Q: The target is a STAS domain-containing protein from Streptomyces: MELRLIDRSDDLVVAALPDDVDLFTSSDVRAAGERLLDEGCRYLVLAASPDLFIDSSGLTVLLTFWHRLNDTGGALVLAVPDEHLRWRMNILGLDSVLPITVTLDEAVTRAHRLRDTPQRPEQPVRRIRDAEGA

The starting binder is a nanobody: EVQLVESGGGLVQAGGSLRLSCAASGFTVSTVGMGWYRQAPGKQRVVVASIYLMDFTVYPDSVKGRFTISRDNAKNTVYLQMNSLKPEDTAVYYCAKLNPPGNPNFNHWGQGTQVTVSS

This is the structural model for those sequences.
């Protein structure tokens, strides 16, 4: 089982996670996501079912996607309807780097907003208080 | 003001070990995600380790089992222990405070520290 494509609009992809993302399935999920990123995905929305089972191996895969997308100035957004899973992610501090929504519609809206207000991929060498152009 | 100062790089033989240090100021390392990145000549800067709350850690396959990220909250310092070093680990290594997507979507890091692994 791997990612199931729901929608694609240019560099924004919406996909569903399989019901299990764990030690045994995470390699297939990782390969599928990395293929999307290699094909030009810069904004990825991943939808979790209410019954998603995910362990530390699966969370590692999600953070691997986040790191790659963030390196290019893009984003990963997760739709996670399960309240207990959102609580686990909050305790680990993962929601400090991953936007997490309750519904898929919210996640898609968030991803479009992030794409419409592009982010800088990395900080300039040094911020210099400008001597102003005048 | 966020500042990150990397140290501990150097020249080492393949199979050797190094421990990098990242002294942080302007924020508390225990409250945010922290990462180590590297940039080899002519290549993109990529993550090699990250650490989150409750010491949840993430590594790419290329360094898993060889690299360990940790932190000392009393010293406000993050470490990267690198074992079984290979010539392909040669790069400038940067410590980073991880930021969510949005504004700003960039990490703070300093000059970095050079690691050179000779065969």
């Amino acid at each position: 089982m791997e990612l199931r494509l729901i929608d694609r609009s240019d560099d924004l992809v919406v996909a569903a996670l399989p019901d299990d993302v764990d030690l045994f399935t995470s390699s297939d999920v990782r390969a599928a996501g990395e293929r999307l990123l290699d094909e030009g995905c810069r904004y990825l929305v991943l939808a979790a079912s209410p019954d998603l089972f995910i362990d530390s191996s699966g969370l590692t895969v999600l953070l691997t996607f986040w790191h790659r997308l963030n390196d290019t100035g893009g984003a990963l957004v997760l739709a996670v309807p399960d309240e207990h899973l959102r609580w686990r992610m909050n305790i680990l501090g993962l929601d400090s780097v991953l936007p997490i929504t309750v519904t898929l519609d919210e996640a898609v809206t968030r991803a479009h907003r992030l794409r419409d207000t592009p982010q800088r991929p990395e900080q300039p060498v040094r911020r210099i208080r400008d001597a102003e152009g005048a | 003001e966020v500042q990150l100062v990397e140290s501990g790089g150097g020249l080492v033989q393949a199979g050797g070990s190094l421990r990098l240090s990242c002294a942080a100021s302007g924020f508390t390392v225990s409250t945010v995600g922290m990462g180590w990145y590297r940039q080899a000549p002519g290549k993109q800067r990529v993550v090699v380790a990250s650490i989150y709350l409750m010491d949840f850690t993430v590594y790419p396959d290329s360094v898993k089992g060889r690299f360990t990220i940790s932190r000392d909250n009393a010293k406000n310092t993050v470490y990267l222990q690198m074992n079984s070093l290979k010539p392909e680990d040669t790069a400038v290594y940067y410590c980073a405070k991880l930021n969510p997507p949005g504004n700003p979507n960039f990490n703070h890091w300093g000059q970095g520290t050079q690691v050179t692994v000779s065969s």

How does it sit on the target?

A: Every structure here is modeled, so each binding effect is a prediction rather than a measurement. Numbering is sequential along each chain. In CDR2, Tyr52, Leu53, Met54, Phe56 and Val58 cover a largely hydrophobic patch around target Leu63, Leu92 and Leu94. Binder Tyr37, Ser50 and Tyr52 hydrogen-bond to target His67, while CDR3 reaches target Trp66, Val97 and Arg120. The best design so far serves as the template for each step.

Q: Binder Asn99 grazes target Trp66, Asn70, Ser96 and Val97. Which binds more strongly, Asn99→Pro or the template?

A: The variant is predicted to be stronger and becomes the template. The pose shifts, and Pro99 rests against target Trp66 and Val97. Its nonpolar ring probably suits them better than an amide does.

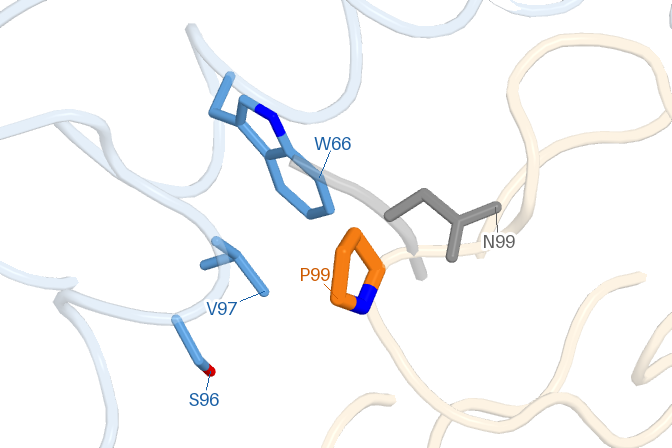
Asn99→Pro, with the old side chain gray, the new one orange, and target Trp66, Ser96 and Val97 blue. These views use one predicted model apiece and draw its polar contacts as dashes; only those that persist from model to model count as bonds in the text.

Q: Binder Leu53 lies against target Leu92 and Gly93, with a backbone hydrogen bond to Leu92; Gly102 skims target Pro121. How does Leu53→Arg with Gly102→Glu stack up?

A: Far ahead in predicted binding, so both are kept. In a shifted pose, Arg53 retains those contacts and adds a hydrogen bond to the backbone of target Asn90, while Glu102 only brushes target Arg110. The added bond may help, but this step cannot separate the substitutions.

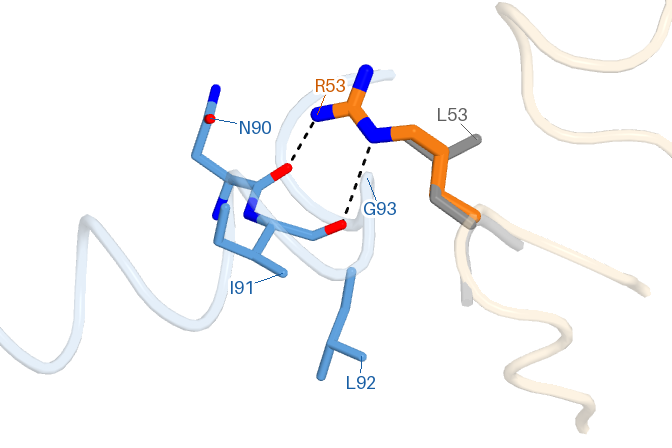
Leu53→Arg beside target Asn90, Ile91, Leu92 and Gly93.

Q: Binder Arg53 now holds target Asn90 and Leu92, and Pro101 lies along target Ser96 through Pro99. Does binding survive Arg53→Leu with Pro101→Gly intact?

A: No, it is predicted to weaken greatly. The pose shifts, Leu53 lacks the bond to target Asn90, and Gly101 finds no lasting partner. Either loss could contribute.

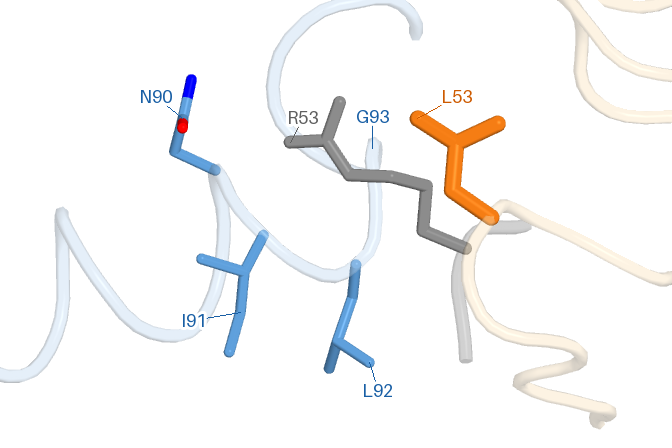
Arg53→Leu beside target Asn90, Ile91, Leu92 and Gly93.

Q: Binder Asn103 grazes target Glu122. Pair Asn103→Glu with Arg53→Asn, replacing the partner of target Asn90 and Leu92. Is the variant or the template stronger?

A: The template, by a wide predicted margin. The nanobody sits differently, with Asn53 just reaching target Thr60 and Glu103 target Arg88. Asparagine may be too short to stand in for arginine.

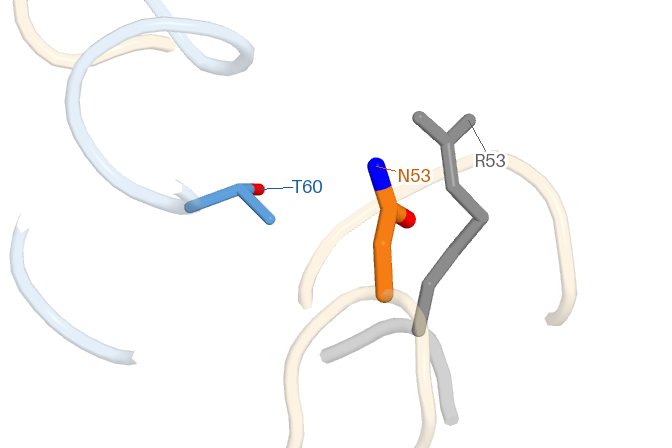
Arg53→Asn near target Thr60, with the old binder laid onto the new pose.

Q: Binder Tyr52 hydrogen-bonds to target His67 and contacts Leu63, Leu94 and Val97. Binder Pro104 meets target Leu114 and, through its backbone, Asn70. How does Tyr52→Trp with Pro104→Tyr compare?

A: Far behind, as modeled. In a shifted pose, Trp52 adds contact with target Trp66 but loses the His67 bond, and Tyr104 bonds to the backbone of target Pro121 and Glu122. A larger ring may not make up for the missing hydroxyl at 52, though either substitution could be responsible.

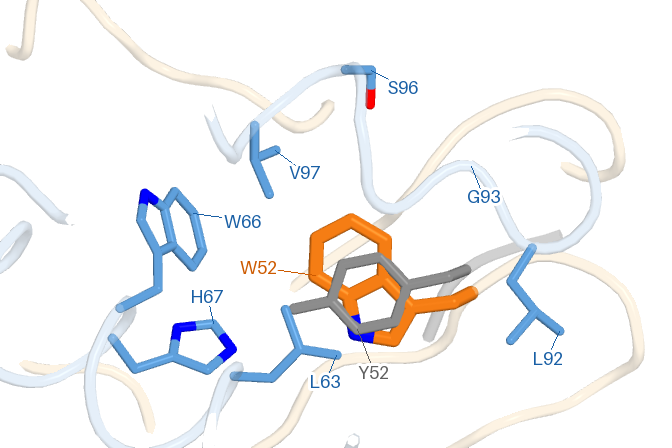
Tyr52→Trp among target Leu63, Trp66, His67 and Val97.

Q: Binder Pro101 lines target Ser96 through Pro99, and Asn107 skims target Asn70. Does binding hold up under Pro101→Gly with Asn107→Asp?

A: No, predicted binding weakens. Gly101 only brushes target Gln119 and Arg120, and Asp107 target Gln123. Binder Met54 and Phe56 lose hydrophobic contacts too. Glycine plausibly removes both a contact surface and loop stiffness, although the aspartate may share the blame.

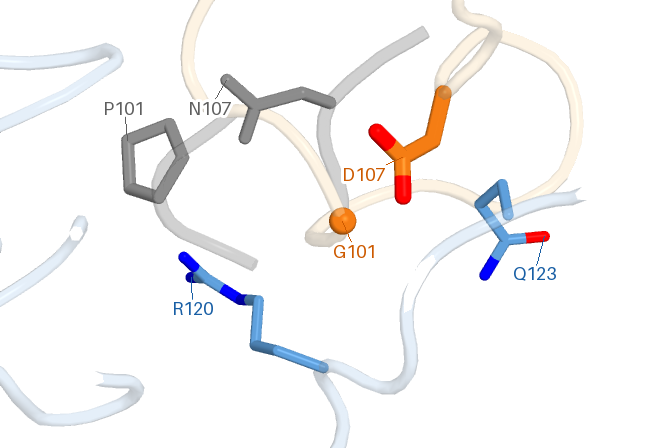
Pro101→Gly and Asn107→Asp near target Arg120 and Gln123, with the old binder laid onto the new pose.

Q: Binder Tyr52 bonds to target His67, while Thr57 hardly reaches target Thr60. How does Tyr52→Leu with Thr57→Asn rank against the template?

A: The template is predicted to bind far more strongly. Leu52 keeps the hydrophobic neighbors but cannot hydrogen-bond to target His67, and Asn57 has no stable contact. This again suggests that hydrophobicity alone is insufficient at 52.

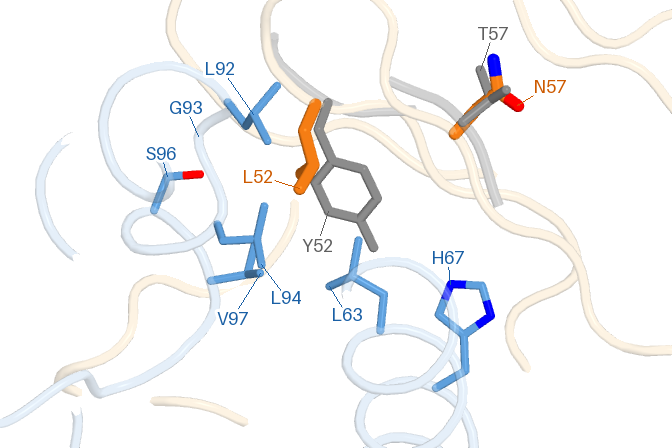
Tyr52→Leu and Thr57→Asn with target Leu63, His67, Leu94 and Val97.

Q: Tyr52→Val with Arg53→Phe replaces binder side chains bonded to target His67 and Asn90. Where does that variant stand?

A: Far behind in the predictions. Its placement is too uncertain to describe contacts, though neither new side chain could supply those hydrogen bonds.

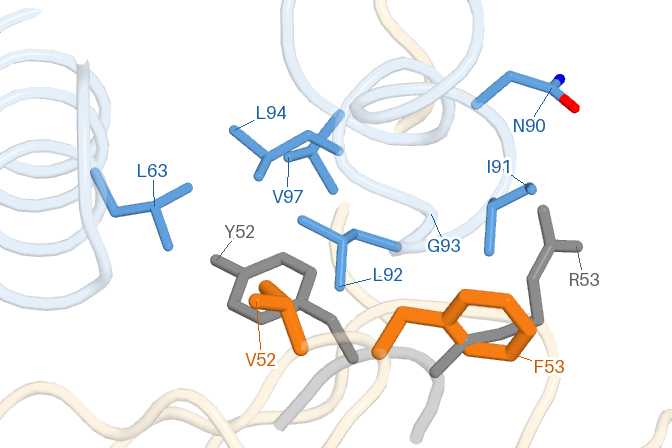
Tyr52→Val and Arg53→Phe with target Leu63, Asn90, Leu92 and Val97.

Q: Binder Asn103 grazes target Glu122. Binder Asn105 bonds to the backbone of target Gly73 and Gly74 and contacts Gln119. Does binding survive Asn103→Glu with Asn105→Gly?

A: Yes, and it is predicted to improve, so both join the template. Glu103 brushes target Gln119. The Gly105 backbone bonds to target Asn70, replacing a bond from binder Pro104, and binder Pro99 also settles against Asn70. Glycine's flexibility may let the loop fit better, but its effect is not isolated.

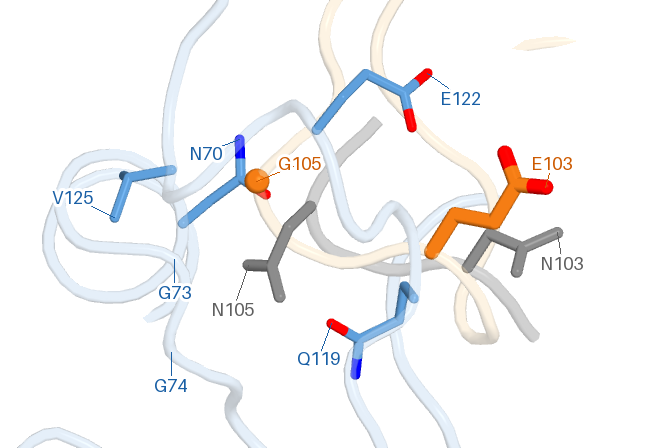
Asn103→Glu and Asn105→Gly with target Asn70, Gly73, Gly74, Gln119 and Glu122.

Q: Binder Pro101 follows target Ser96 through Pro99, and Phe106 leans on target Arg120. Which is stronger, Pro101→Trp with Phe106→His or the template?

A: Neither; they look equivalent in the models, and the template stays. Trp101 covers the same stretch, adding a backbone bond to target Ser96 and contact with Arg110. His106 still meets target Arg120. Covering that stretch may matter more than which ring does it.

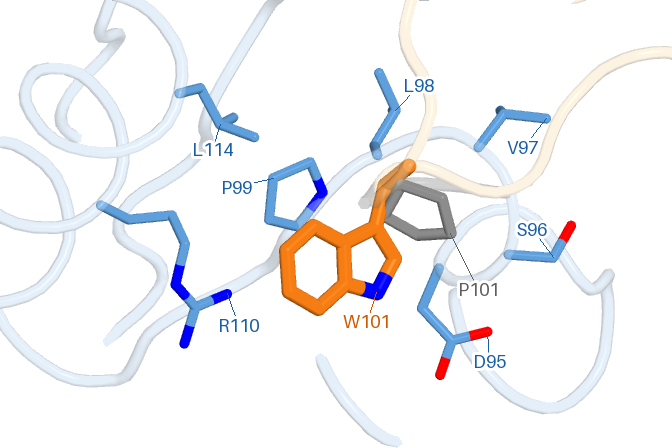
Pro101→Trp beside target Ser96, Val97, Leu98, Pro99 and Arg110.

Q: How does Phe106→Tyr alone stack up, changing the binder ring that rests on target Arg120?

A: Roughly level in predicted binding, and it is not kept. Tyr106 lies against target Pro121 instead, suggesting some latitude in where this ring sits.

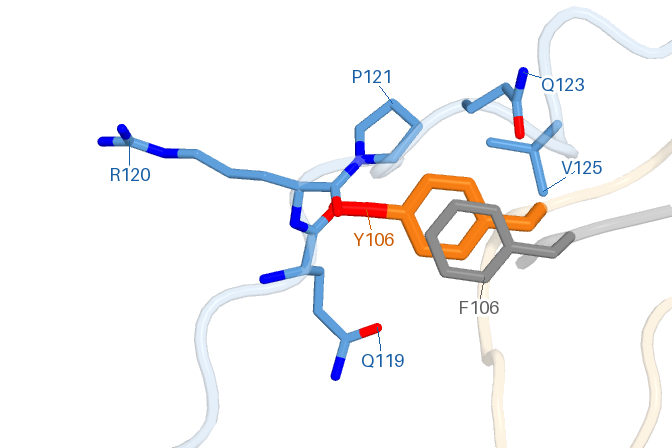
Phe106→Tyr near target Gln119, Arg120 and Pro121.

Q: Binder Ser50 hydrogen-bonds to target His67. Does binding come through Ser50→Gly intact?

A: No, predicted binding falls sharply. Gly50 makes no persistent contact, and the rest of the interface shows no change, so the serine's hydroxyl probably matters a great deal.

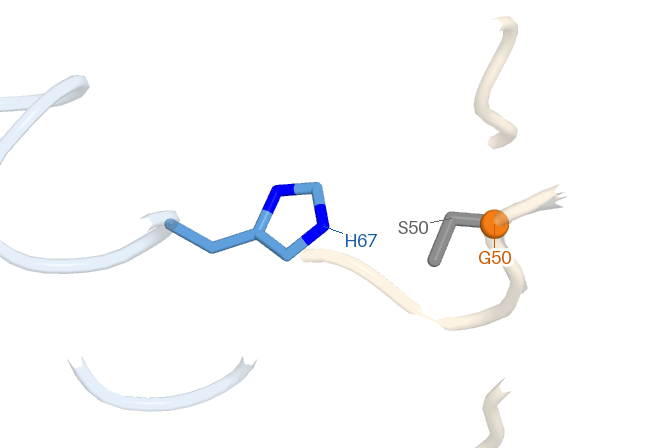
Ser50→Gly beside target His67.

Q: In this template, binder Arg53 bonds to target Asn90 and Leu92 and forms a salt bridge with Asp95. How does Arg53→Leu alone rank?

A: The template is computed to be much stronger. Leu53 keeps the backbone bond to target Leu92 and contact with Gly93, but loses the Asn90 bond, the salt bridge and the snug fit against Leu92. This isolates arginine's value, which likely comes from its reach and charged tip.

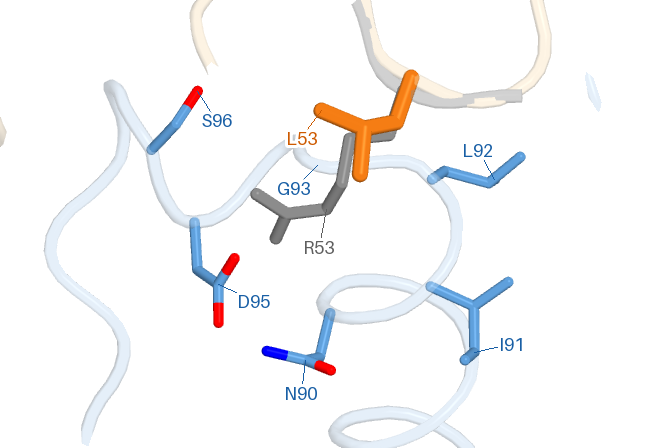
Arg53→Leu with target Asn90, Leu92, Gly93 and Asp95.

Q: Binder Asn107 now hydrogen-bonds to target Asn70. How does Asn107→Asp fare together with that same Arg53→Leu?

A: Far behind the template, by prediction. No reliable pose emerges, and since losing Arg53 is already costly, the aspartate's share is unknown.

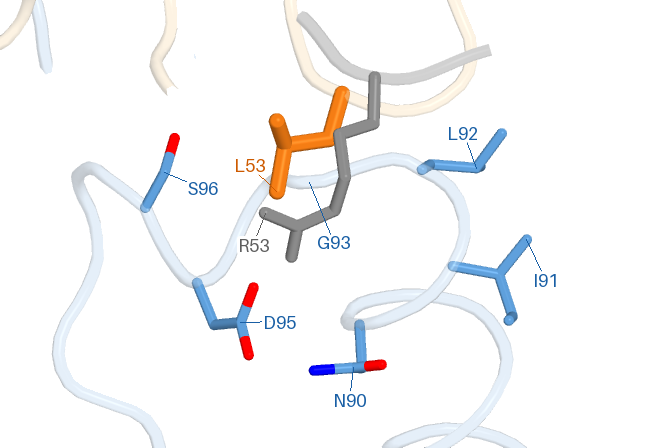
Arg53→Leu near target Asn90, Leu92 and Asp95, with the variant laid onto the earlier design's pose.

Q: Binder Glu102 lightly touches target Arg110, Leu114 and Gln119. Does binding survive Glu102→Trp?

A: Yes, predicted binding is about unchanged, and the template stays. Trp102 merely skims target Leu114, so this side chain probably contributes little.

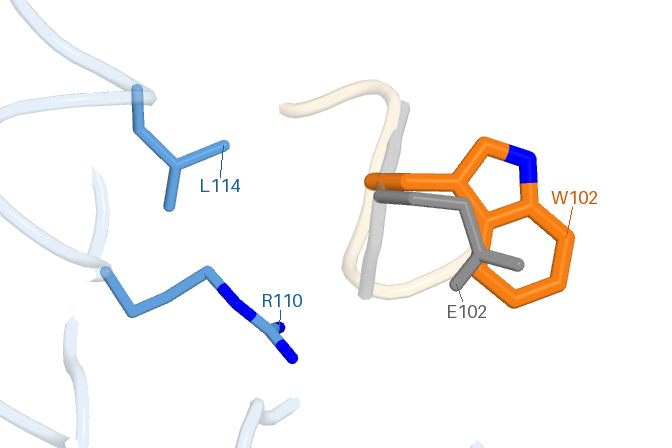
Glu102→Trp near target Arg110 and Leu114.

Q: Binder Ser50 bonds to target His67, and Val58 sits against target Thr60 and Leu63. Which binds more strongly, Ser50→Leu with Val58→Tyr or the template?

A: The template, by a large computed margin. Leu50 meets target Trp66, while Tyr58 contacts target Thr60 and Thr64 and bonds to His67. Binder positions 50 and 52 both lose their bonds to that histidine, so the added bulk may disrupt the polar network.

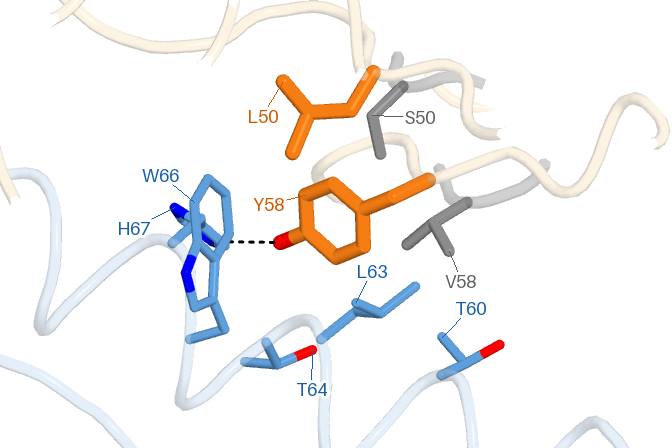
Ser50→Leu and Val58→Tyr with target Thr60, Leu63, Thr64, Trp66 and His67.

Q: Binder Phe56 nestles among target Ser56, Leu59, Leu63, Leu92 and Leu94, and Phe106 rests on target Arg120. How does Phe56→Thr with Phe106→Glu compare?

A: Far behind in predicted binding. Thr56 retains only target Leu92, bonding to its backbone, while binder Arg53 loses its hold there. Glu106 just grazes target Gln119 and Arg120. Threonine is probably too small and polar for the leucine cluster, though the glutamate may also cost something.

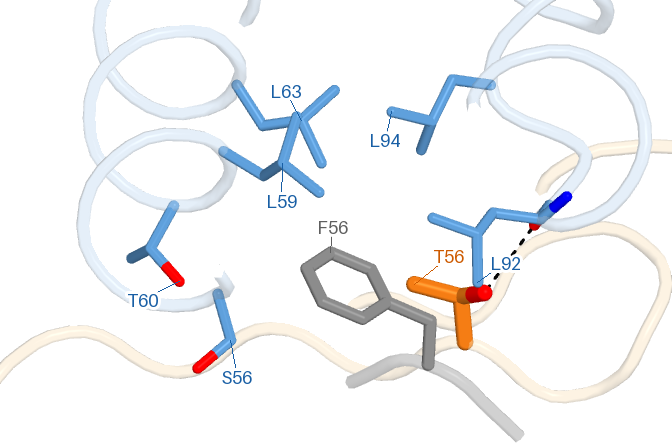
Phe56→Thr among target Ser56, Leu59, Leu63, Leu92 and Leu94.

Q: Which design comes out best overall?

A: The one carrying Leu53→Arg, Asn99→Pro, Gly102→Glu, Asn103→Glu and Asn105→Gly. Its interface is modeled with confidence, and it is predicted to bind far better than the start.

Its sequence is: EVQLVESGGGLVQAGGSLRLSCAASGFTVSTVGMGWYRQAPGKQRVVVASIYRMDFTVYPDSVKGRFTISRDNAKNTVYLQMNSLKPEDTAVYYCAKLPPPEEPGFNHWGQGTQVTVSS

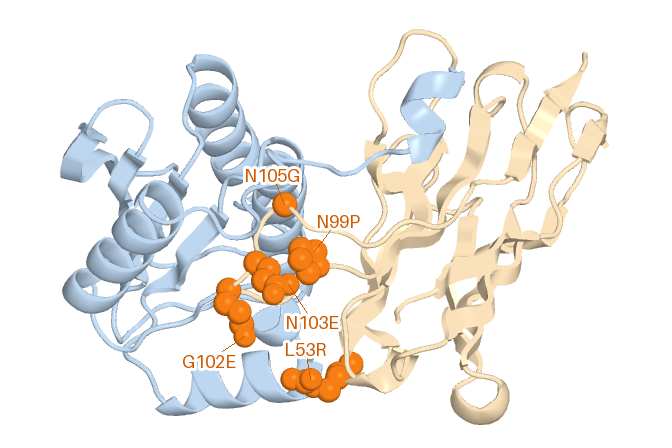
The whole final complex, with the target pale blue, the binder pale orange and side chains that differ from the start as orange spheres.

Q: What does this target want from a binder?

A: The predictions favor a CDR2 that combines hydrophobic cover with specific polar bonds. Single substitutions give the clearest support to binder Ser50, a small hydroxyl partner for target His67, and Arg53, a long cation reaching target Asn90 and Asp95. Paired substitutions suggest keeping binder Tyr52 for its ring and hydroxyl, and Phe56 for the target's leucine cluster.

In CDR3, they favor proline at 99 against target Trp66 and, less certainly, a ring at 101 and the pairing of Glu103 with Gly105. Binder position 102 accepts glutamate or tryptophan, and 106 accepts other aromatics. The predictions argue against glycine at 50 or 101, added bulk at 50 and 58 together, and trading CDR2's hydrogen-bonding side chains for purely hydrophobic ones.